# Tuning a minibinder against Stn1

The target is the CST complex subunit Stn1 N-terminal domain-containing protein from Rhodotorula.

Target sequence: MPPGIPAEPARLCLLGSLPPAEVAHPPRVRVVGRIAALLPEVSLAVLVDTTDAAPAAVLIDLSSPVLRGGRAPPRLKDRIMVTGQVTRPIQEPITTPAALQVPLPVPIQRPLDLDTVVQVERFEPCEDLDMEQWRAAVRAVQQQQQQQQRVVHRGGSGSASSH

Starting binder: MRLRITFDSPSSEDLDAPDLDDFTVTPEPADNPNIAVLILDSPDGDTYVAVFDADDDDETTTGRLFNTNDDTRSTATVRFTIEELDD

Structure prediction before any mutation:
Amino acid sequence: MPPGIPAEPARLCLLGSLPPAEVAHPPRVRVVGRIAALLPEVSLAVLVDTTDAAPAAVLIDLSSPVLRGGRAPPRLKDRIMVTGQVTRPIQEPITTPAALQVPLPVPIQRPLDLDTVVQVERFEPCEDLDMEQWRAAVRAVQQQQQQQQRVVHRGGSGSASSH
Amino acid sequence: MRLRITFDSPSSEDLDAPDLDDFTVTPEPADNPNIAVLILDSPDGDTYVAVFDADDDDETTTGRLFNTNDDTRSTATVRFTIEELDD
Repeated sequence: MPPGIPAEPARLCLLGSLPPAEVAHPPRVRVVGRIAALLPEVSLAVLVDTTDAAPAAVLIDLSSPVLRGGRAPPRLKDRIMVTGQVTRPIQEPITTPAALQVPLPVPIQRPLDLDTVVQVERFEPCEDLDMEQWRAAVRAVQQQQQQQQRVVHRGGSGSASSH
Repeated sequence: MRLRITFDSPSSEDLDAPDLDDFTVTPEPADNPNIAVLILDSPDGDTYVAVFDADDDDETTTGRLFNTNDDTRSTATVRFTIEELDD
């Protein structure tokens, strides 16, 4: 990809439904959640959406140089909108007990996936954003995309299905 | 049906105030009946999503506008007015 060409627009996503992490062309996403934990020694944080019917948590990586000189780092309990790339973490394990001792404020039924991280390109505060409104917006965009994709898929491959 | 949506300035970032006169507006159902969601498609190919309180009787409401095509100007809290145009 030539330098200077803007990246693909970020996909609006729910924290529980991130696309798979990729290294070569990591998908760009836009997600919303609250900071549930800060791991400053490794520049990581945990972003949660506890208001979803299936609560989810995601690691975010705040180490990118593009974040320097911009906004102050997020604080615990801040609601933020994050734009970033879904990729594998930098392969330095989180080994300090202090980094692992911050309890999540809510029970997350699934363990935090330590092999997936959103590498943050940009974040902004969105404390006044209603999470139900956010989820409605994400669902609307996904429905539109699925409807367009389904039309193409059926037109192209519907007759090729074995029945 | 055509809608005109007029914006006050965004609250915190210098977002474009898009010219919405020519947008195609598609209402989308939400699970919560108190939430209205509009997909706003420009002739230029930009897509915005507007989300606001559906139970306002006023023509003016406060909501959130998301730009789905440009992450550097990604969202704003906006006050907007919605008019149905007769065409």

All structures and changes in binding described here are computational predictions, not measurements.

## Step 1

What does the binder loop swap N69→L do?

Result: The prediction is essentially level with the parent, the best design so far, so the swap is dropped. Like asparagine, leucine only grazes target P9, apparently finding little surface to bury.

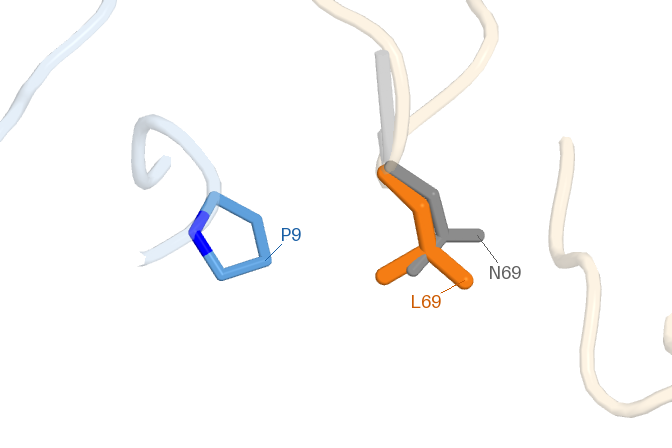
N69→L near target P9, with the old side chain gray, the new one orange and target residues blue. Here and below, any dashes link polar atoms that lie close in one sampled model; the text counts only contacts that most of the models share.

## Step 2

How does E28→L, in a binder loop, fare?

Result: It comes out ahead in the prediction and becomes the parent. Glutamate touches target A140, while leucine also reaches V141 and Q144. This largely nonpolar helix face probably suits a hydrocarbon better than a charge. Nearby, binder D31 gains contact with target R139, while binder N32 loses its hydrogen bond to target E132.

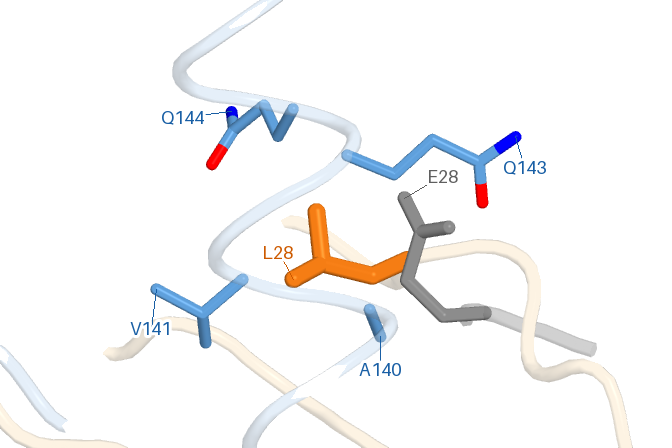
E28→L beside target A140, V141, Q143 and Q144.

## Step 3

What follows from V51→T + S74→M + T75→S?

Result: The modelled interface improves, and all three carry forward. On binder strand 4, T51 keeps valine's contacts and adds a hydrogen bond to target Q133. Loop residue 74, previously marginal, now lies against target R30, M81, V82 and R122–E124, with backbone hydrogen bonds to R30 and E124. Binder S75 still touches target M81 and gains a backbone bond to E124. Methionine's reach looks important, but no swap is isolated.

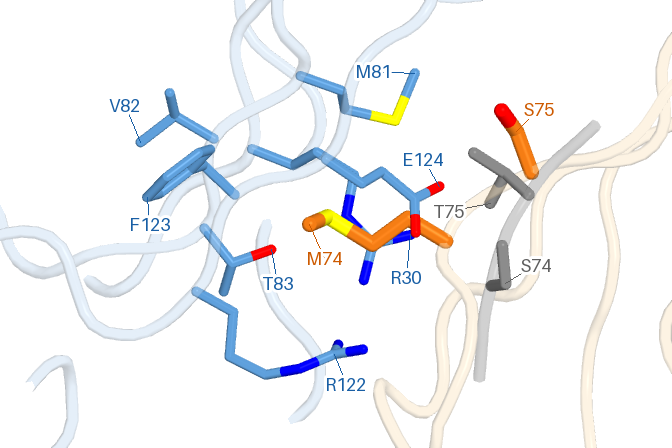
S74→M + T75→S with target R30, M81–T83 and R122–E124.

## Step 4

Where does D31→I + R64→T land?

Result: Far behind in the prediction, leaving the parent unchanged. In its loop, binder I31 touches target R139 and A140 but cannot keep aspartate's salt bridge to R139. On strand 5, T64 trades arginine's salt bridge to target D128 and contact with L129 for a hydrogen bond to Q133. Losing these charge pairs is the likely cost.

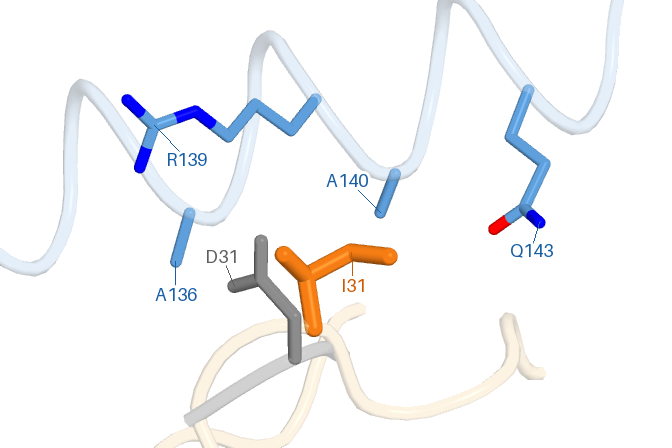
D31→I near target A136, R139, A140 and Q143.

## Step 5

How do the loop swaps S11→D + M74→A compare?

Result: The modelled interface deteriorates sharply, and both are discarded. Binder position 11 has no lasting target contact either way. Alanine gives up methionine's broad contact and only skims target R122 and E124, suggesting that position 74 needs a longer side chain.

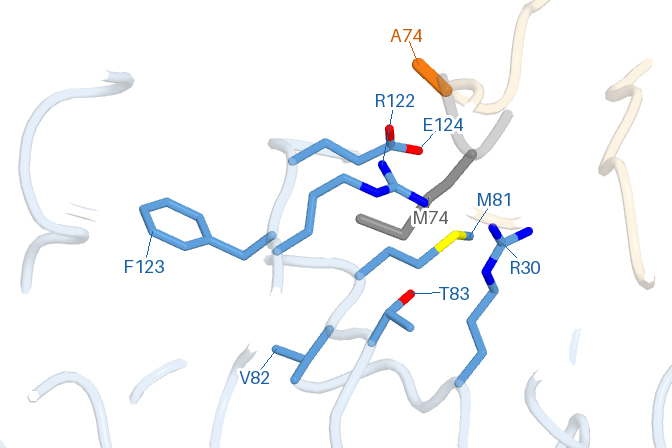
M74→A with target R30, M81–T83 and R122–E124.

## Step 6

What is the effect of N67→A + R73→P?

Result: The pair comes out ahead in the prediction and joins the parent. Binder A67, on strand 5, retains the hydrogen bond to target R30, which uses only its backbone. P73, like arginine, scarcely meets the target, but may stiffen its loop. Binder I39 and F66 gain contacts with target V141 and A137, respectively. Neither swap can be credited alone.

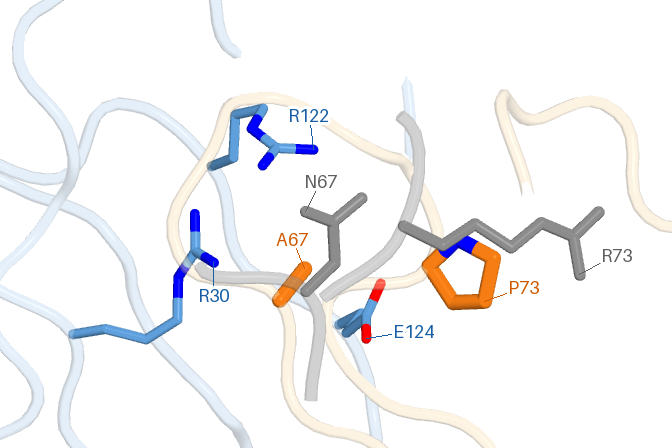
N67→A + R73→P near target R30, R122 and E124.

## Step 7

What happens with E13→P + D31→E + Y48→W?

Result: This design falls far behind in the prediction and is set aside. The model cannot place it reliably, so its contacts are unknown. In the parent, binder D31 pairs with target R139, while E13 and Y48 make no stable target contact. A longer acid might misalign that pair, or the other swaps might disturb the fold.

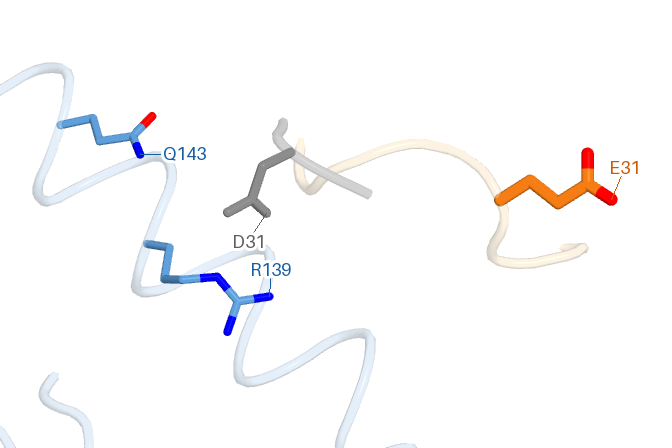
D31→E overlaid on the parent's pose, near target R139 and Q143.

## Step 8

How does R64→Q + F66→E on strand 5 perform?

Result: The modelled interface deteriorates badly, with no trustworthy placement, so the parent stays. Glutamine lacks the charge that pairs binder R64 with target D128. Binder F66 normally nestles among target M81, L129, W134 and A137, a hydrophobic patch where glutamate would probably be costly to bury.

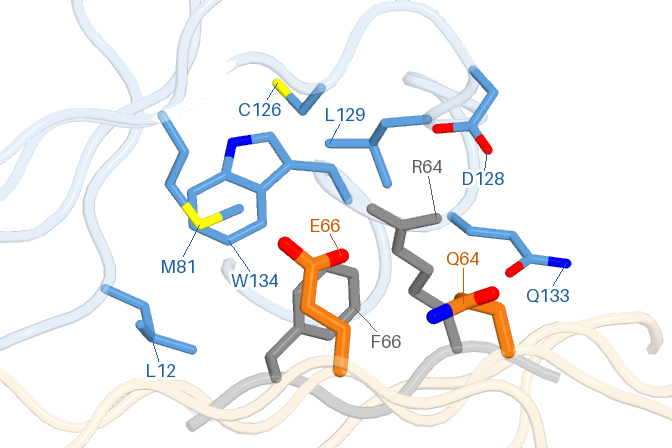
R64→Q + F66→E overlaid on the parent's pose, with target M81, D128, L129 and W134.

## Step 9

What comes of L28→I + A67→L?

Result: The prediction puts it far behind, and neither swap is kept. Binder I28 still meets target A140, V141 and Q144, and L67 keeps the backbone bond to target R30. Binder T68 loses touch with target L12, but the contacts hardly explain so large a drop.

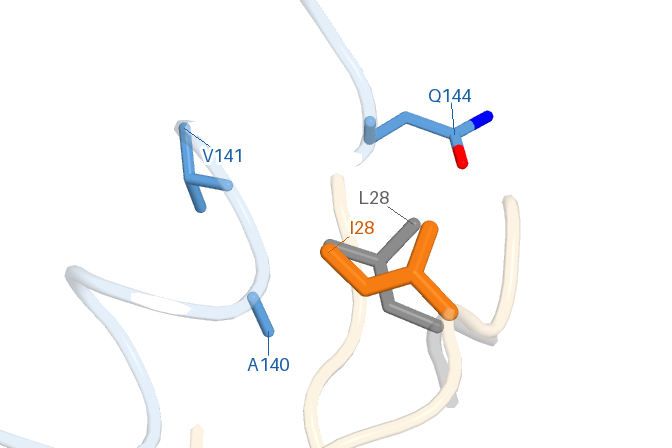
L28→I against target A140, V141 and Q144.

## Step 10

Where does R64→K + D71→S + T72→N stand?

Result: Behind in the prediction, so the parent holds. Binder K64 preserves the contacts with target D128 and L129, and S71 keeps the backbone bond to target R122. In the same loop, N72 loses threonine's hydrogen bond to R122. That loss, or removing an acid near this arginine, may be responsible.

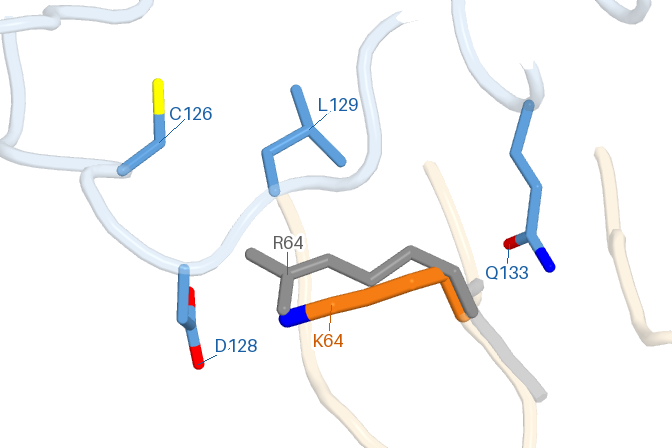
R64→K beside target C126, D128, L129 and Q133.

## Step 11

What does I39→L + T68→L change?

Result: The modelled interface rates about the same, and the pair is not adopted. On strand 3, binder L39 leaves target V141 and just brushes Q144. Loop residue L68 still touches target L12 but loses the backbone-to-backbone bond with A10. The lost contacts appear dispensable here.

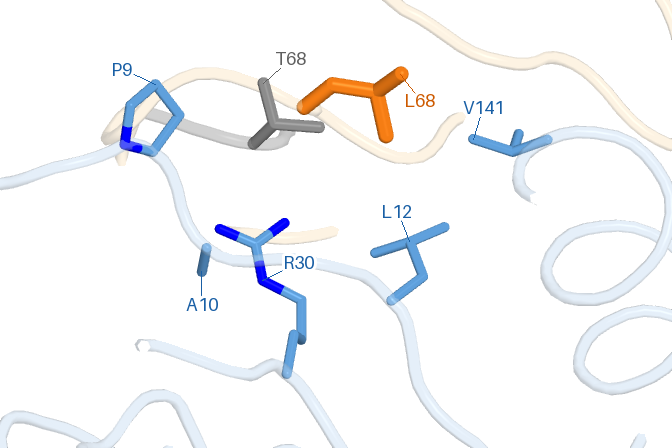
T68→L near target P9, A10, L12, R30 and V141.

## Step 12

How does P29→F + F66→G + A67→G turn out?

Result: It comes out far behind in the prediction, without a dependable docked position, and is discarded. Binder P29 only skirts target A140 and Q143 in the parent. Glycine at 66 removes the ring from the hydrophobic patch, and adjacent glycines may loosen the strand that bonds to target R30.

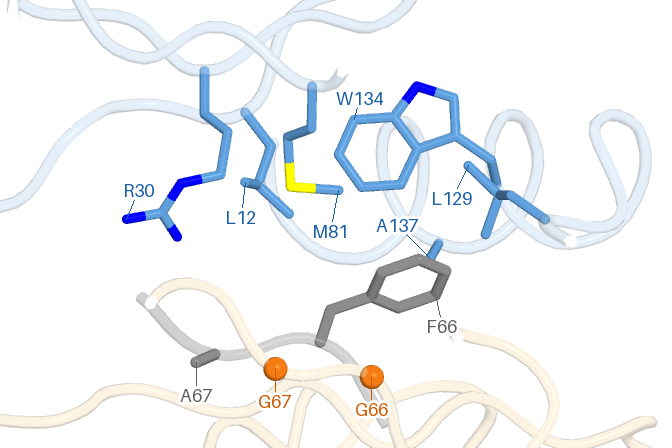
F66→G + A67→G with target L12, R30, M81, L129, W134 and A137.

## Step 13

What about T26→H + P29→V + T68→W?

Result: The modelled interface deteriorates greatly, and the parent remains. Binder position 26 loses a faint contact with target Q144, and 29 stays peripheral. W68 bonds to the backbone of target A10 but leaves L12 for V141 and Q145. Binder I39, F66 and N69 also lose contacts, so the bulky ring may be displacing its neighbors.

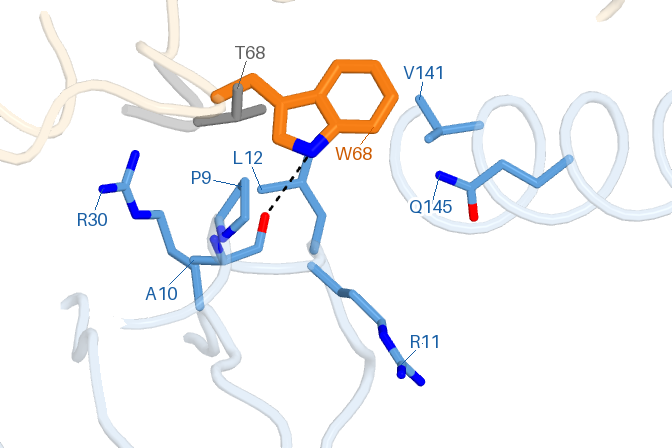
T68→W among target A10, L12, R30, V141 and Q145.

## Step 14

How does R64→H + D70→S + M74→H measure up?

Result: Well behind in the prediction, so none carries forward. Binder H64 keeps target L129 and reaches D130 and Q133, but loses the D128 salt bridge. S70 reduces a salt bridge with target R28 to a hydrogen bond. H74 only grazes target E124, perhaps because a rigid, polar ring cannot follow methionine's path. Each loss could contribute.

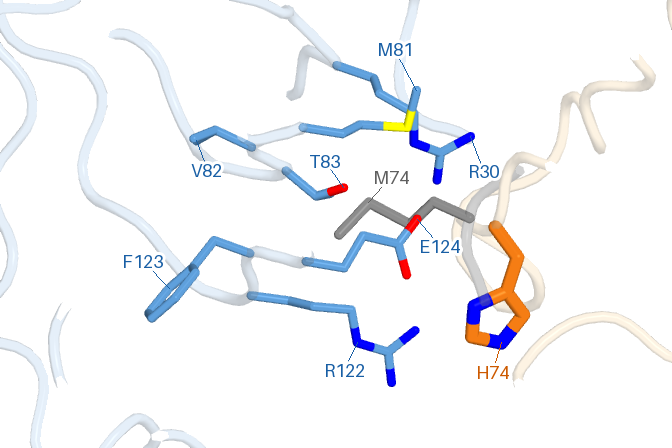
M74→H with target R30, M81–T83 and R122–E124.

## Step 15

What does the loop swap S9→E do?

Result: The prediction hardly moves, and the parent is retained. Neither side chain at binder position 9 has a persistent target contact, so the added charge presumably has nothing to act on.

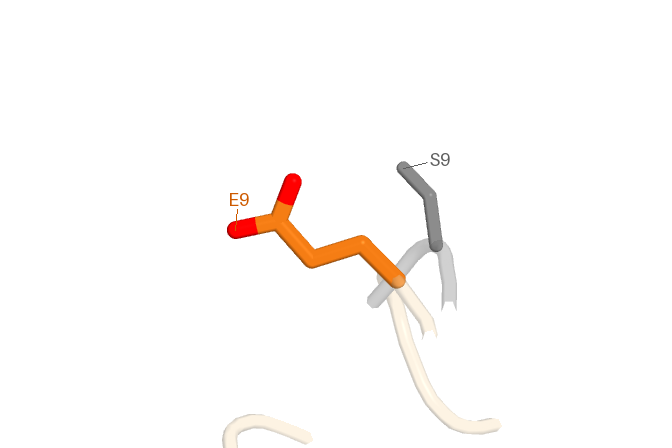
S9→E, with no target residue close enough to draw.

## Step 16

How does S75→R on strand 6 fare?

Result: The modelled interface deteriorates steeply, and serine stays. Arginine keeps target M81, touches C126, bonds to the P125 backbone and forms a salt bridge with D128. However, the backbone bond to target E124 disappears, and binder F66 loses target A137. The long side chain may disrupt the fit and compete with binder R64 for D128.

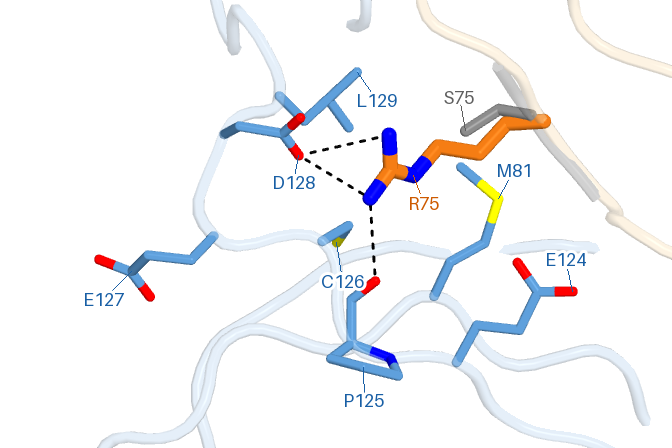
S75→R with target M81 and E124–L129.

## Step 17

What follows from T51→W on strand 4?

Result: The swap lands far behind in the prediction and is not kept. Tryptophan retains threonine's contacts with target Q133 and A137 and adds L129 and W134. Yet binder I35, I39 and F66 each lose contact with part of the target helix, suggesting that the ring wedges the surfaces apart.

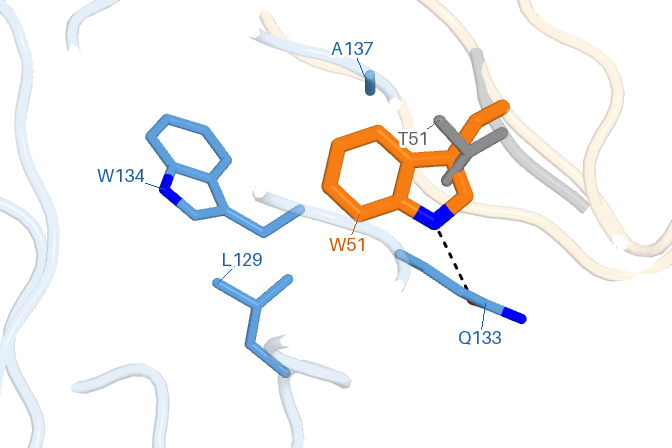
T51→W against target L129, Q133, W134 and A137.

## The final design

The best design comes from step 6 and is far ahead of the start in the prediction, with a confidently modelled interface. It carries E28→L + V51→T + N67→A + R73→P + S74→M + T75→S.

Final binder: MRLRITFDSPSSEDLDAPDLDDFTVTPLPADNPNIAVLILDSPDGDTYVATFDADDDDETTTGRLFATNDDTPMSATVRFTIEELDD

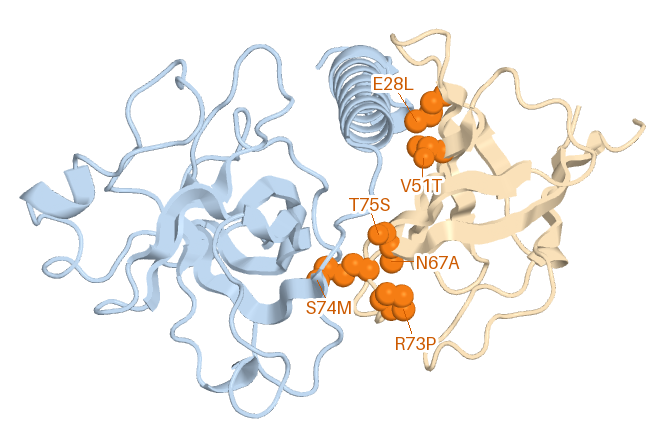
The final complex, with the target pale blue, the binder pale orange and side chains changed from the start as orange spheres.

## What this target wants

The predictions favor nonpolar cover along the target helix from E132 to Q144, supplied by binder L28, I35, V37, I39 and V49, with a compact T51 bonding to target Q133. They also favor aromatic F66 in the target's M81/L129/W134/A137 patch and long, flexible M74 against its R30/M81/R122–E124 strands. A small residue at binder position 75 suits the backbone bond to target E124.

Around these, the favored design pairs binder D31, R64 and D70 with target R139, D128 and R28, respectively, and binder T72 bonds to target R122. Evidence for these, F66 and M74 comes from combined swaps, so their separate weights are uncertain.

The predictions argue most directly against tryptophan at 51 and arginine at 75, despite the new contacts each makes. They also caution against losing the salt bridges, removing the ring at 66, or putting alanine or histidine at 74.